Antibody variants against histidine triad nucleotide-binding protein

The target was histidine triad nucleotide-binding protein: MQNKHLFTIILIFQFLVGFAQSKEYQAKKERKIKQGSVFTKIIKKELPATILYEDKDVIAFLPIRLQSKVHVLIVPKKEIPTINDINEKDAMLLGKLFLVAKKIAKEKGVAETGYRLSMNINEDAGQSVFHLHMHLLGGEKLGPMVQINK

The starting antibody Fv, numbered sequentially along each chain, was: VH: EVQLVQSGAEVKKPGASVKVSCKASGYTITNFWTHWVRQAPGQGLEWIGGIWVEYNKTKYRQKFQGRVTMTADTSTSTVYMELSSLRSEDTAVYYCARLSYVVTPYADGIFFDVWGQGTLVTVSS VL: DVQVTQSPSSLSASVGDRVTITCRSSQSIDKNNDFFGLSWYLHKPGKAPQLLIYEASTRASGVPDRFSGSGSGTDFTLTISSLQPEDFATYYCMQLLPKTTTFGQGTKVEIK

The predicted pose of the binder on its target:
């Protein structure tokens, strides 16, 4: 009787902690959320960027180092750390990101040849900027979506 | 290749002005802040100010307000720093630096990534 | 005005030593105050400064693994795990702010 309950509690505990972010990553995430991001500075016009689109809710600009021949960052001006932090009131804003992506993909000539829209969320995806943003990548063959090395 | 190449050393008398040039290659200067930093003999690095050419936006350290002017010529990809009313304590090596940032899925940050080679300005009577 | 203070001002060390340099900001990094990250630079006489660490802990491209950075808030540390002959130089922390940029006064690392 007692051993069954102890064994069950241990299994539940192991399941719950199996998907936690590392301590180091969580500390870095909290610090970066507190200090703000490069995107905050670009939105406030404290850092230059090559802006491709801007309205009251969304800004899109070129990163300094391109990951592909076409690479655009599409960023909501609202400071939302990750997709896990959105709520239902953000639905229109998120939809707008895709409409901006569609417009930019056409302007950059990748609408028909193909492009990738990508967001990285938390440690396993390699998120290092905790202001929600969407990458638009294209203009060449991009390779597989994921390559996991053992 | 991204480079910043500065003008040569200068010798000035107290009360004069000096204008140091910083020529950029491999990038568009209107897309970056260019900052100026100096090091006097036996001293540390001291920030002077910066210019964002596209908007003609400048910021200067308070101690240089009224004596420093930063300008640019986009046709030659060159940024200038002019320091007036020179004093002996203005003797230093003057550096220009590009303020840059990285935003990738794996890294972000703001830093000075490219520096000029430095320009020695000597102020002596 | 934000001030950034380094400690020590100088130190003597031998090749292979572990070196630790601290940097303190008079104001905490906080988005409400529009502060942005702390970076570390190496400077040798006759050379331009060289970026080592940005955002307190991220090594710049091409910087050897022996250099590491840590810290948050007001207290930051640069560590060289095993000092090499080319590491004898002056090290500076820098804090970027909306209106100003502030360097620490520098830490000269000399051969013992």
């Amino acid at each position: 009787m007692q051993n069954k309950h102890l064994f069950t509690i241990i299994l539940i505990f192991q399941f719950l902690v199996g998907f936690a972010q590392s301590k180091e990553y969580q500390a870095k995430k909290e610090r970066k959320i507190k200090q703000g991001s490069v995107f905050t500075k670009i939105i406030k016009k404290e850092l230059p960027a090559t802006i491709l689109y801007e309205d009251k809710d969304v800004i899109a600009f070129l990163p300094i180092r391109l990951q592909s021949k076409v690479h655009v960052l599409i960023v909501p001006k609202k400071e939302i750390p990750t997709i896990n932090d959105i709520n239902e009131k953000d639905a229109m804003l998120l939809g707008k990101l895709f409409l901006v992506a569609k417009k930019i993909a056409k302007e950059k000539g990748v609408a028909e040849t193909g492009y990738r829209l990508s967001m990285n969320i938390n440690e396993d995806a390699g998120q290092s900027v905790f202001h929600l943003h969407m990458h638009l990548l294209g203009g060449e063959k991009l390779g597989p979506m994921v390559q996991i090395n053992k | 290749e991204v480079q910043l190449v500065q003008s040569g050393a200068e010798v000035k008398k107290p009360g004069a002005s000096v204008k140091v040039s910083c020529k950029a290659s491999g990038y568009t200067i209107t897309n970056f802040w260019t900052h100026w930093v100096r090091q006097a003999p036996g001293q540390g690095l001291e920030w002077i100010g910066g210019i964002w050419v596209e908007y003609n936006k400048t910021k200067y350290r308070q101690k240089f307000q009224g004596r420093v002017t930063m300008t640019a010529d986009t046709s030659t990809s060159t940024v200038y720093m002019e320091l007036s009313s020179l004093r002996s304590e203005d003797t230093a090596v003057y550096y220009c630096a590009r303020l840059s940032y990285v935003v990738t899925p794996y890294a972000d940050g703001i830093f000075f990534d490219v520096w000029g080679q430095g320009t020695l300005v000597t102020v002596s009577s | 005005d934000v001030q950034v203070t380094q400690s020590p001002s100088s130190l003597s060390a031998s090749v292979g030593d572990r070196v630790t340099i601290t940097c303190r900001s008079s104001q905490s990094i906080d988005k409400n105050n529009d502060f942005f990250g702390l970076s570390w630079y190496l400077h040798k006489p006759g050379k331009a400064p060289q970026l080592l660490i940005y955002e307190a802990s991220t090594r710049a491209s091409g910087v050897p693994d022996r250099f590491s950075g840590s810290g948050s808030g007001t207290d930051f540390t640069l560590t060289i795990s095993s000092l090499q002959p080319e590491d004898f130089a002056t090290y500076y922390c820098m804090q970027l702010l909306p209106k100003t940029t502030t360097f620490g006064q520098g830490t000269k690392v000399e051969i013992k």

All structures and outcomes here were computed rather than measured, and real binding may differ.

The first design carried heavy Y101I/D108Q, both in CDR-H3. Heavy Y101 had rested against a hydrophobic patch formed by target V38, I42, L47 and I64, while heavy D108 made a salt bridge to target K32 and touched V129. Predicted affinity fell sharply. The antibody could no longer be placed reliably, perhaps because it lost the ring, the charge or both. The starting design remained the reference.

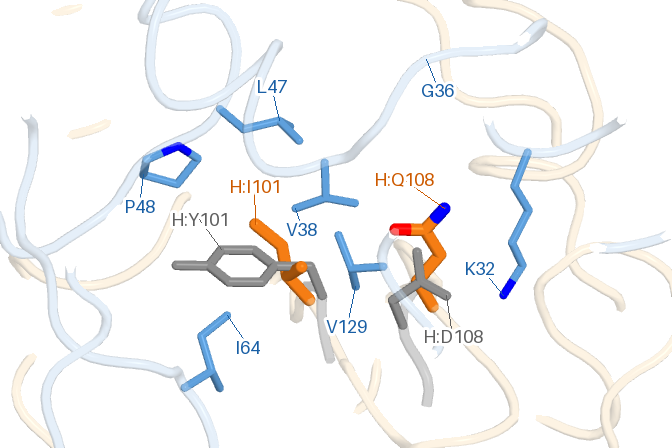
Heavy Y101I/D108Q, with old side chains in gray, new ones in orange, and target residues including K32, V38, L47 and I64 in blue. The close-ups each come from a single predicted structure, whose polar contacts are dashed; only those that persist from model to model count as bonds in the text.

Heavy D108W changed only the aspartate paired with target K32. This design came out far behind in the prediction. With no dependable pose to inspect, I could only infer that a bulky, neutral indole was a poor replacement for a carboxylate beside that lysine.

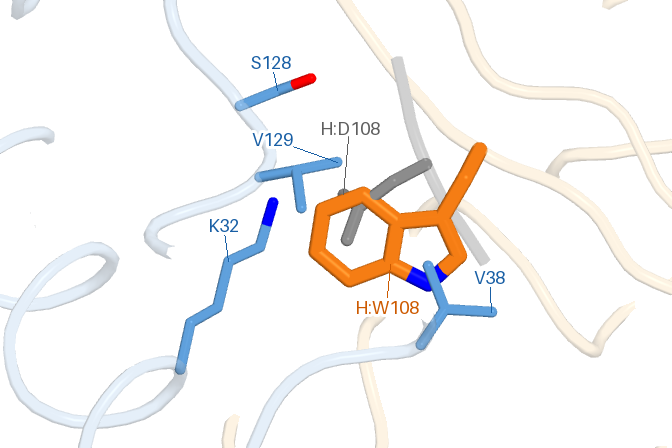
Heavy D108W with target K32, V38, S128 and V129.

Heavy T104E replaced a CDR-H3 threonine that only grazed target Q67 and S128. Predicted affinity rose greatly, and this became the reference. The glutamate hydrogen-bonded to target N120, H133 and H135 and to the backbone of S128 and V129, while lying against Q127. Its extra length probably carried a good hydrogen-bond acceptor into a polar pocket that threonine could not fill.

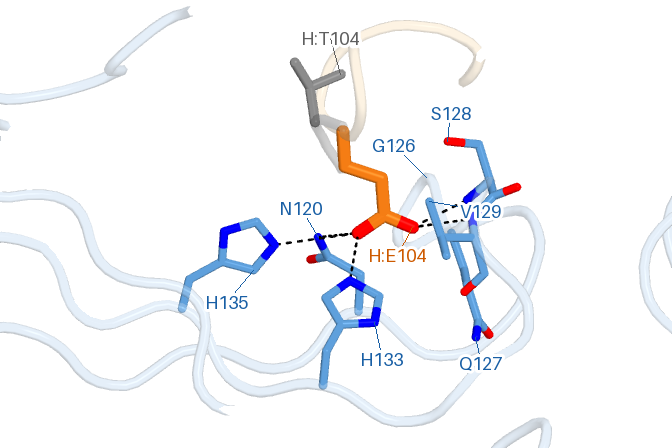
Heavy T104E with target N120, S128, V129, H133 and H135.

Next came heavy E104T/D108E, exchanging the glutamate at the target histidines and lengthening the acid at target K32. The pair was predicted to impair binding severely. Heavy E108 kept the salt bridge and reached target S37 and V38, but heavy T104 offered only a backbone hydrogen bond to target S128. Vacating the polar pocket was the likely cost.

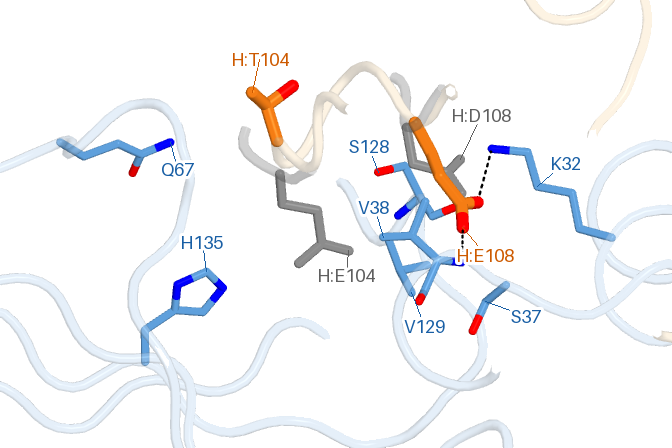
Heavy E104T/D108E with target K32, V38, S128 and H135.

Heavy Y101V shortened the residue spanning target V38, I42, L47 and I64. Predicted affinity decreased steeply, and no trustworthy pose emerged. Valine is hydrophobic too, so the patch seemed to need the reach and broad face of the tyrosine as well.

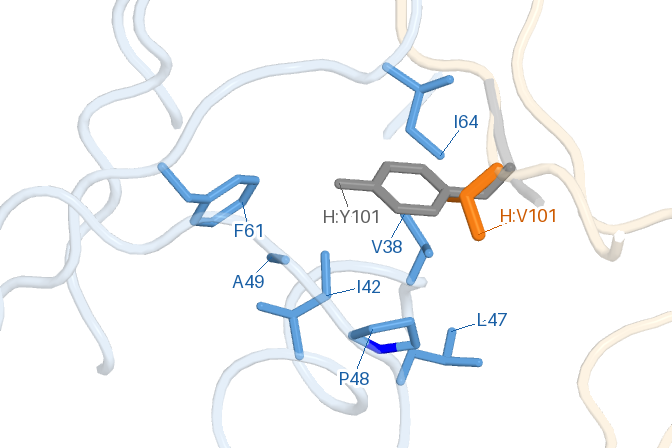
Heavy Y101V with target V38, I42, L47 and I64.

In CDR-L1, light I29D put a charge on a residue whose backbone hydrogen-bonded to target Q35. It came out behind the reference in the prediction. The aspartate held no consistent target contact, although light F36 gained contacts with target S37 and V38. The isoleucine may have helped hold the loop in position.

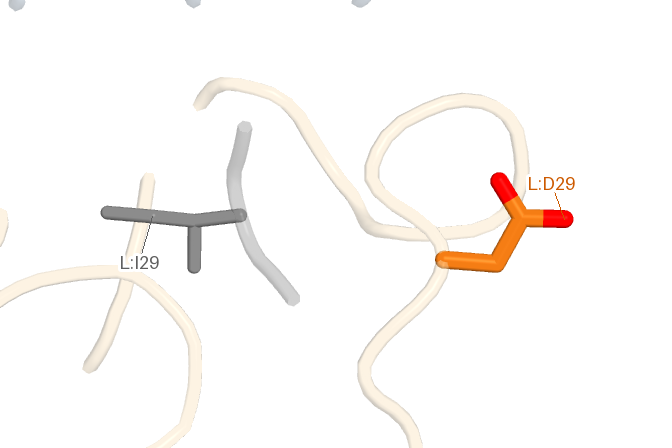
Light I29D, with the old binder laid onto the new pose and no target residue near enough to draw.

Light N33R/P98K changed residues at the edge of the interface: light N33 in CDR-L1 brushed target K34 and Q35, and light P98 in CDR-L3 hardly reached target E46. Together they were predicted to stabilize the complex substantially, and both were carried forward. The arginine hydrogen-bonded to the backbone of target I33 and K34 and formed a salt bridge with E79, despite lying near K44. The lysine paired with target E46. Long, basic side chains apparently suited these target acids, though their shares of the gain could not be separated.

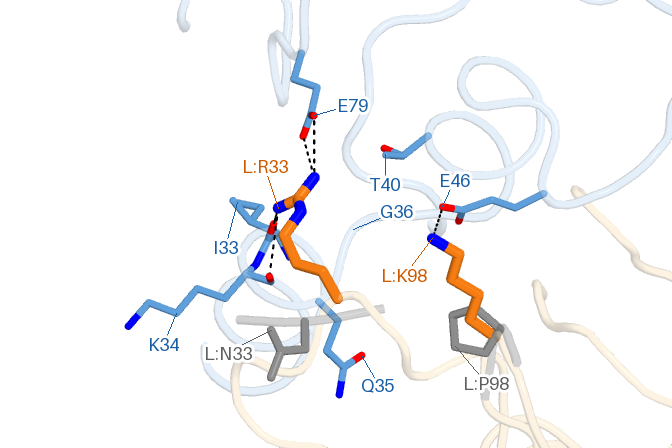
Light N33R/P98K with target I33, K34, E46 and E79.

Heavy Y101N was then combined with light F35L. The tyrosine covered its hydrophobic patch and, in this reference, hydrogen-bonded to the backbone of target L62. The CDR-L1 phenylalanine touched target Q35 and bonded through its own backbone to K41. Predicted affinity fell a long way, leaving the pose uncertain. A small polar amide probably suited the patch poorly, though the leucine may also have contributed.

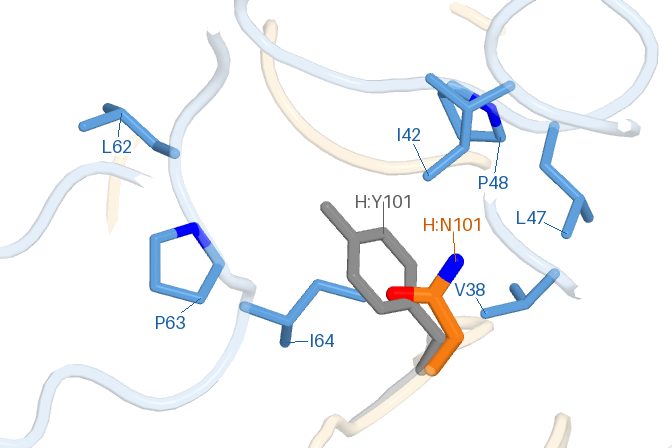
Heavy Y101N with target V38, I42, L47, L62 and I64.

Heavy R98L/I110W altered both flanks of CDR-H3, where the arginine skimmed target I64 and the isoleucine lay against V38, K41 and L47. The prediction put this design far behind. The leucine made no lasting contact, and the tryptophan met target V38, L47 and I64, while heavy Y101 lost target L47. The indole may have crowded the tyrosine, or removing the arginine may have disturbed the loop base.

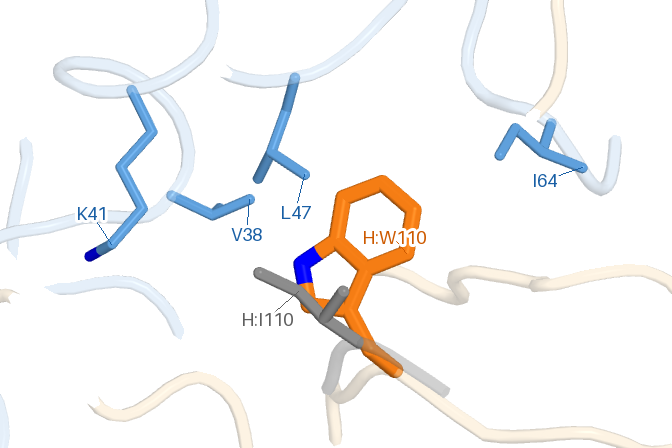
Heavy I110W with target V38, K41, L47 and I64.

Light E55R reversed the charge of a CDR-L2 residue lying against target K32. It was predicted to destabilize the complex markedly. No reliable arrangement was found, plausibly because arginine was repelled by this basic stretch of the target.

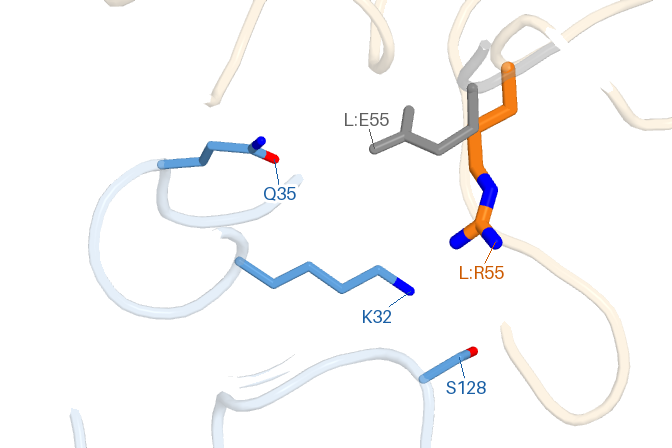
Light E55R with target K32, Q35 and S128.

Heavy D108E and light F36W enlarged the aspartate contacting target K32, S128 and V129 and a CDR-L1 ring touching target K41. Predicted affinity increased, making this the reference. The glutamate retained the salt bridge and added hydrogen bonds, including one to the backbone of target V38. The tryptophan spread across target K41, E46 and L47, as heavy I110 gave up its contact with that leucine. Either substitution could have helped by extending its reach while preserving its chemistry.

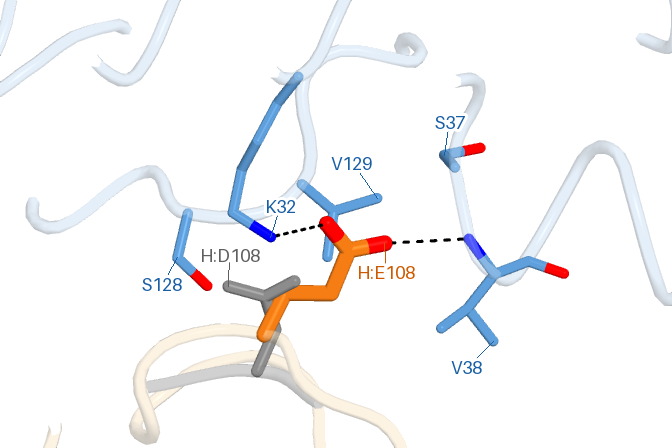
Heavy D108E with target K32, S37, V38, S128 and V129.

Heavy A107Y placed a ring where a CDR-H3 alanine lightly touched target K28 and S128. The substitution was predicted to impair binding. The tyrosine contributed only a backbone hydrogen bond to target S128, while heavy E104 rearranged its contacts and heavy V102 lost target R65. The added bulk seemed to shift the loop without adding useful packing.

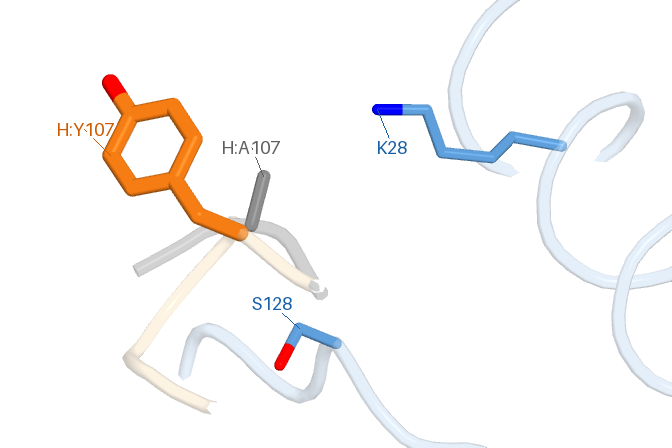
Heavy A107Y with target K28 and S128.

The next design joined heavy V102Y with light R33W. The valine leaned on target R65, and the arginine engaged target E79 and the backbone of I33 and K34. A large decrease in predicted affinity followed. The tyrosine still contacted target R65, whereas the tryptophan merely lay against K34 and Q35. Losing the arginine's salt bridge and hydrogen bonds was the likelier cause, although neither change was tested alone.

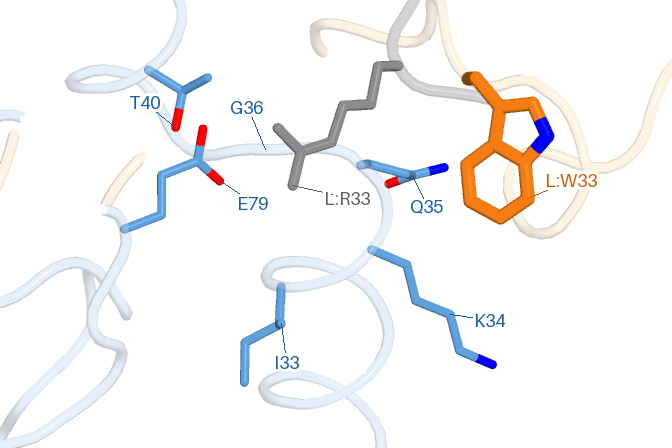
Light R33W with target I33, K34, Q35 and E79.

Heavy E104T with light W36D replaced the glutamate bonded to target H133 and H135 and the indole covering K41, E46 and L47. Predicted affinity fell heavily. The aspartate made a salt bridge to target K41 but lacked the indole's wider coverage, and the threonine again managed only a backbone bond to target S128. The new ion pair apparently could not repay those losses.

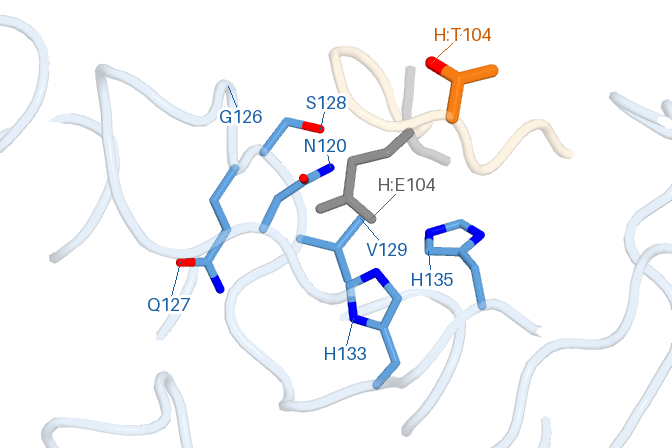
Heavy E104T with target Q127, S128, V129, H133 and H135.

Heavy T30Y/E104M changed the same glutamate along with a CDR-H1 threonine at the fringe of target P48. This design came out behind in the prediction. The tyrosine found no stable partner, and the methionine lay against target R65, with a backbone bond to S128 but none to the histidines. Length without a carboxylate was probably insufficient there.

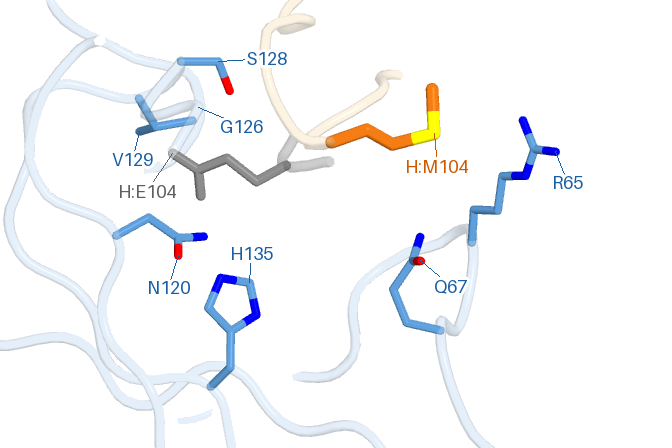
Heavy E104M with target R65, Q67, S128 and H135.

Light D30Y/T58W introduced aromatics at a CDR-L1 aspartate touching target R31 and a CDR-L2 threonine just reaching K28. Predicted affinity was essentially unchanged, and the reference was kept. The tyrosine hydrogen-bonded to target R31, while the tryptophan stayed marginal. These positions may have been too exposed for larger side chains to add much.

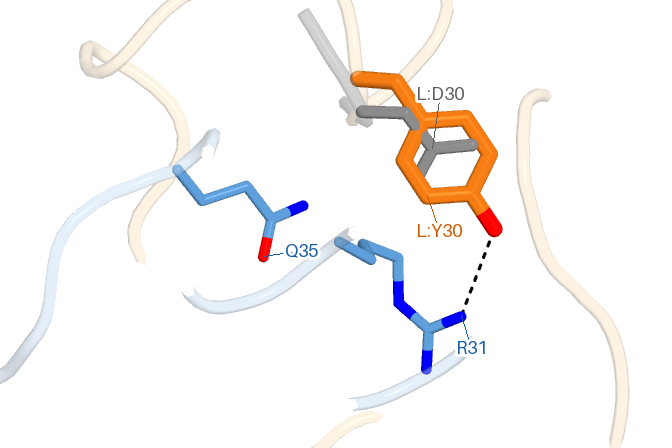
Light D30Y with target R31 and Q35.

Heavy P105M and light R33S replaced the CDR-H3 proline against target Q67 and the arginine paired with target E79. The combination was predicted to destabilize the complex. The methionine only skirted target N120, A125 and G126, and the serine scarcely reached Q35. Both the lost arginine contacts and a looser CDR-H3 could have been responsible.

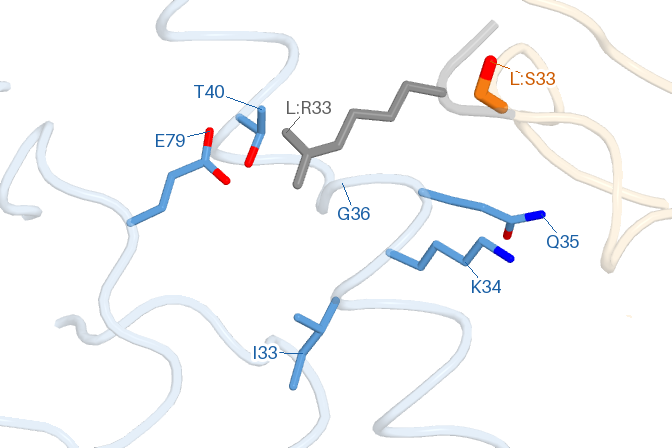
Light R33S with target I33, K34, Q35 and E79.

The best design overall carried heavy T104E/D108E and light N33R/F36W/P98K. It came out far ahead of the start in the prediction, with a confidently modelled interface: VH: EVQLVQSGAEVKKPGASVKVSCKASGYTITNFWTHWVRQAPGQGLEWIGGIWVEYNKTKYRQKFQGRVTMTADTSTSTVYMELSSLRSEDTAVYYCARLSYVVEPYAEGIFFDVWGQGTLVTVSS VL: DVQVTQSPSSLSASVGDRVTITCRSSQSIDKNRDFWGLSWYLHKPGKAPQLLIYEASTRASGVPDRFSGSGSGTDFTLTISSLQPEDFATYYCMQLLKKTTTFGQGTKVEIK

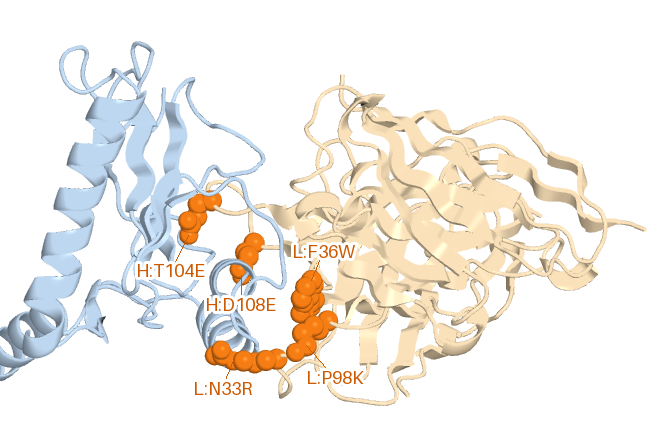
The whole final complex, with the target pale blue, the binder pale orange and side chains differing from the start as orange spheres.

The predictions favored a CDR-H3 with glutamate at heavy 104 reaching target H133 and H135, tyrosine at heavy 101 covering the hydrophobic patch, and an acid at heavy 108 facing target K32. Glutamate at heavy 108 did best alongside tryptophan at light 36. Arginine at light 33 and lysine at light 98 were favored as a pair, meeting target E79 and E46. Heavy W33 and W52 also contacted the target around E46 and P48 but were never varied.

The predictions disfavored shrinking heavy 101, removing the charge at heavy 104, heavy 108 or light 33, and placing arginine at light 55 or aspartate at light 29. Designs with large aromatics at heavy 107 or 110 also fell behind. Added size was favored mainly where it brought a side chain to a chemically matching partner on the target.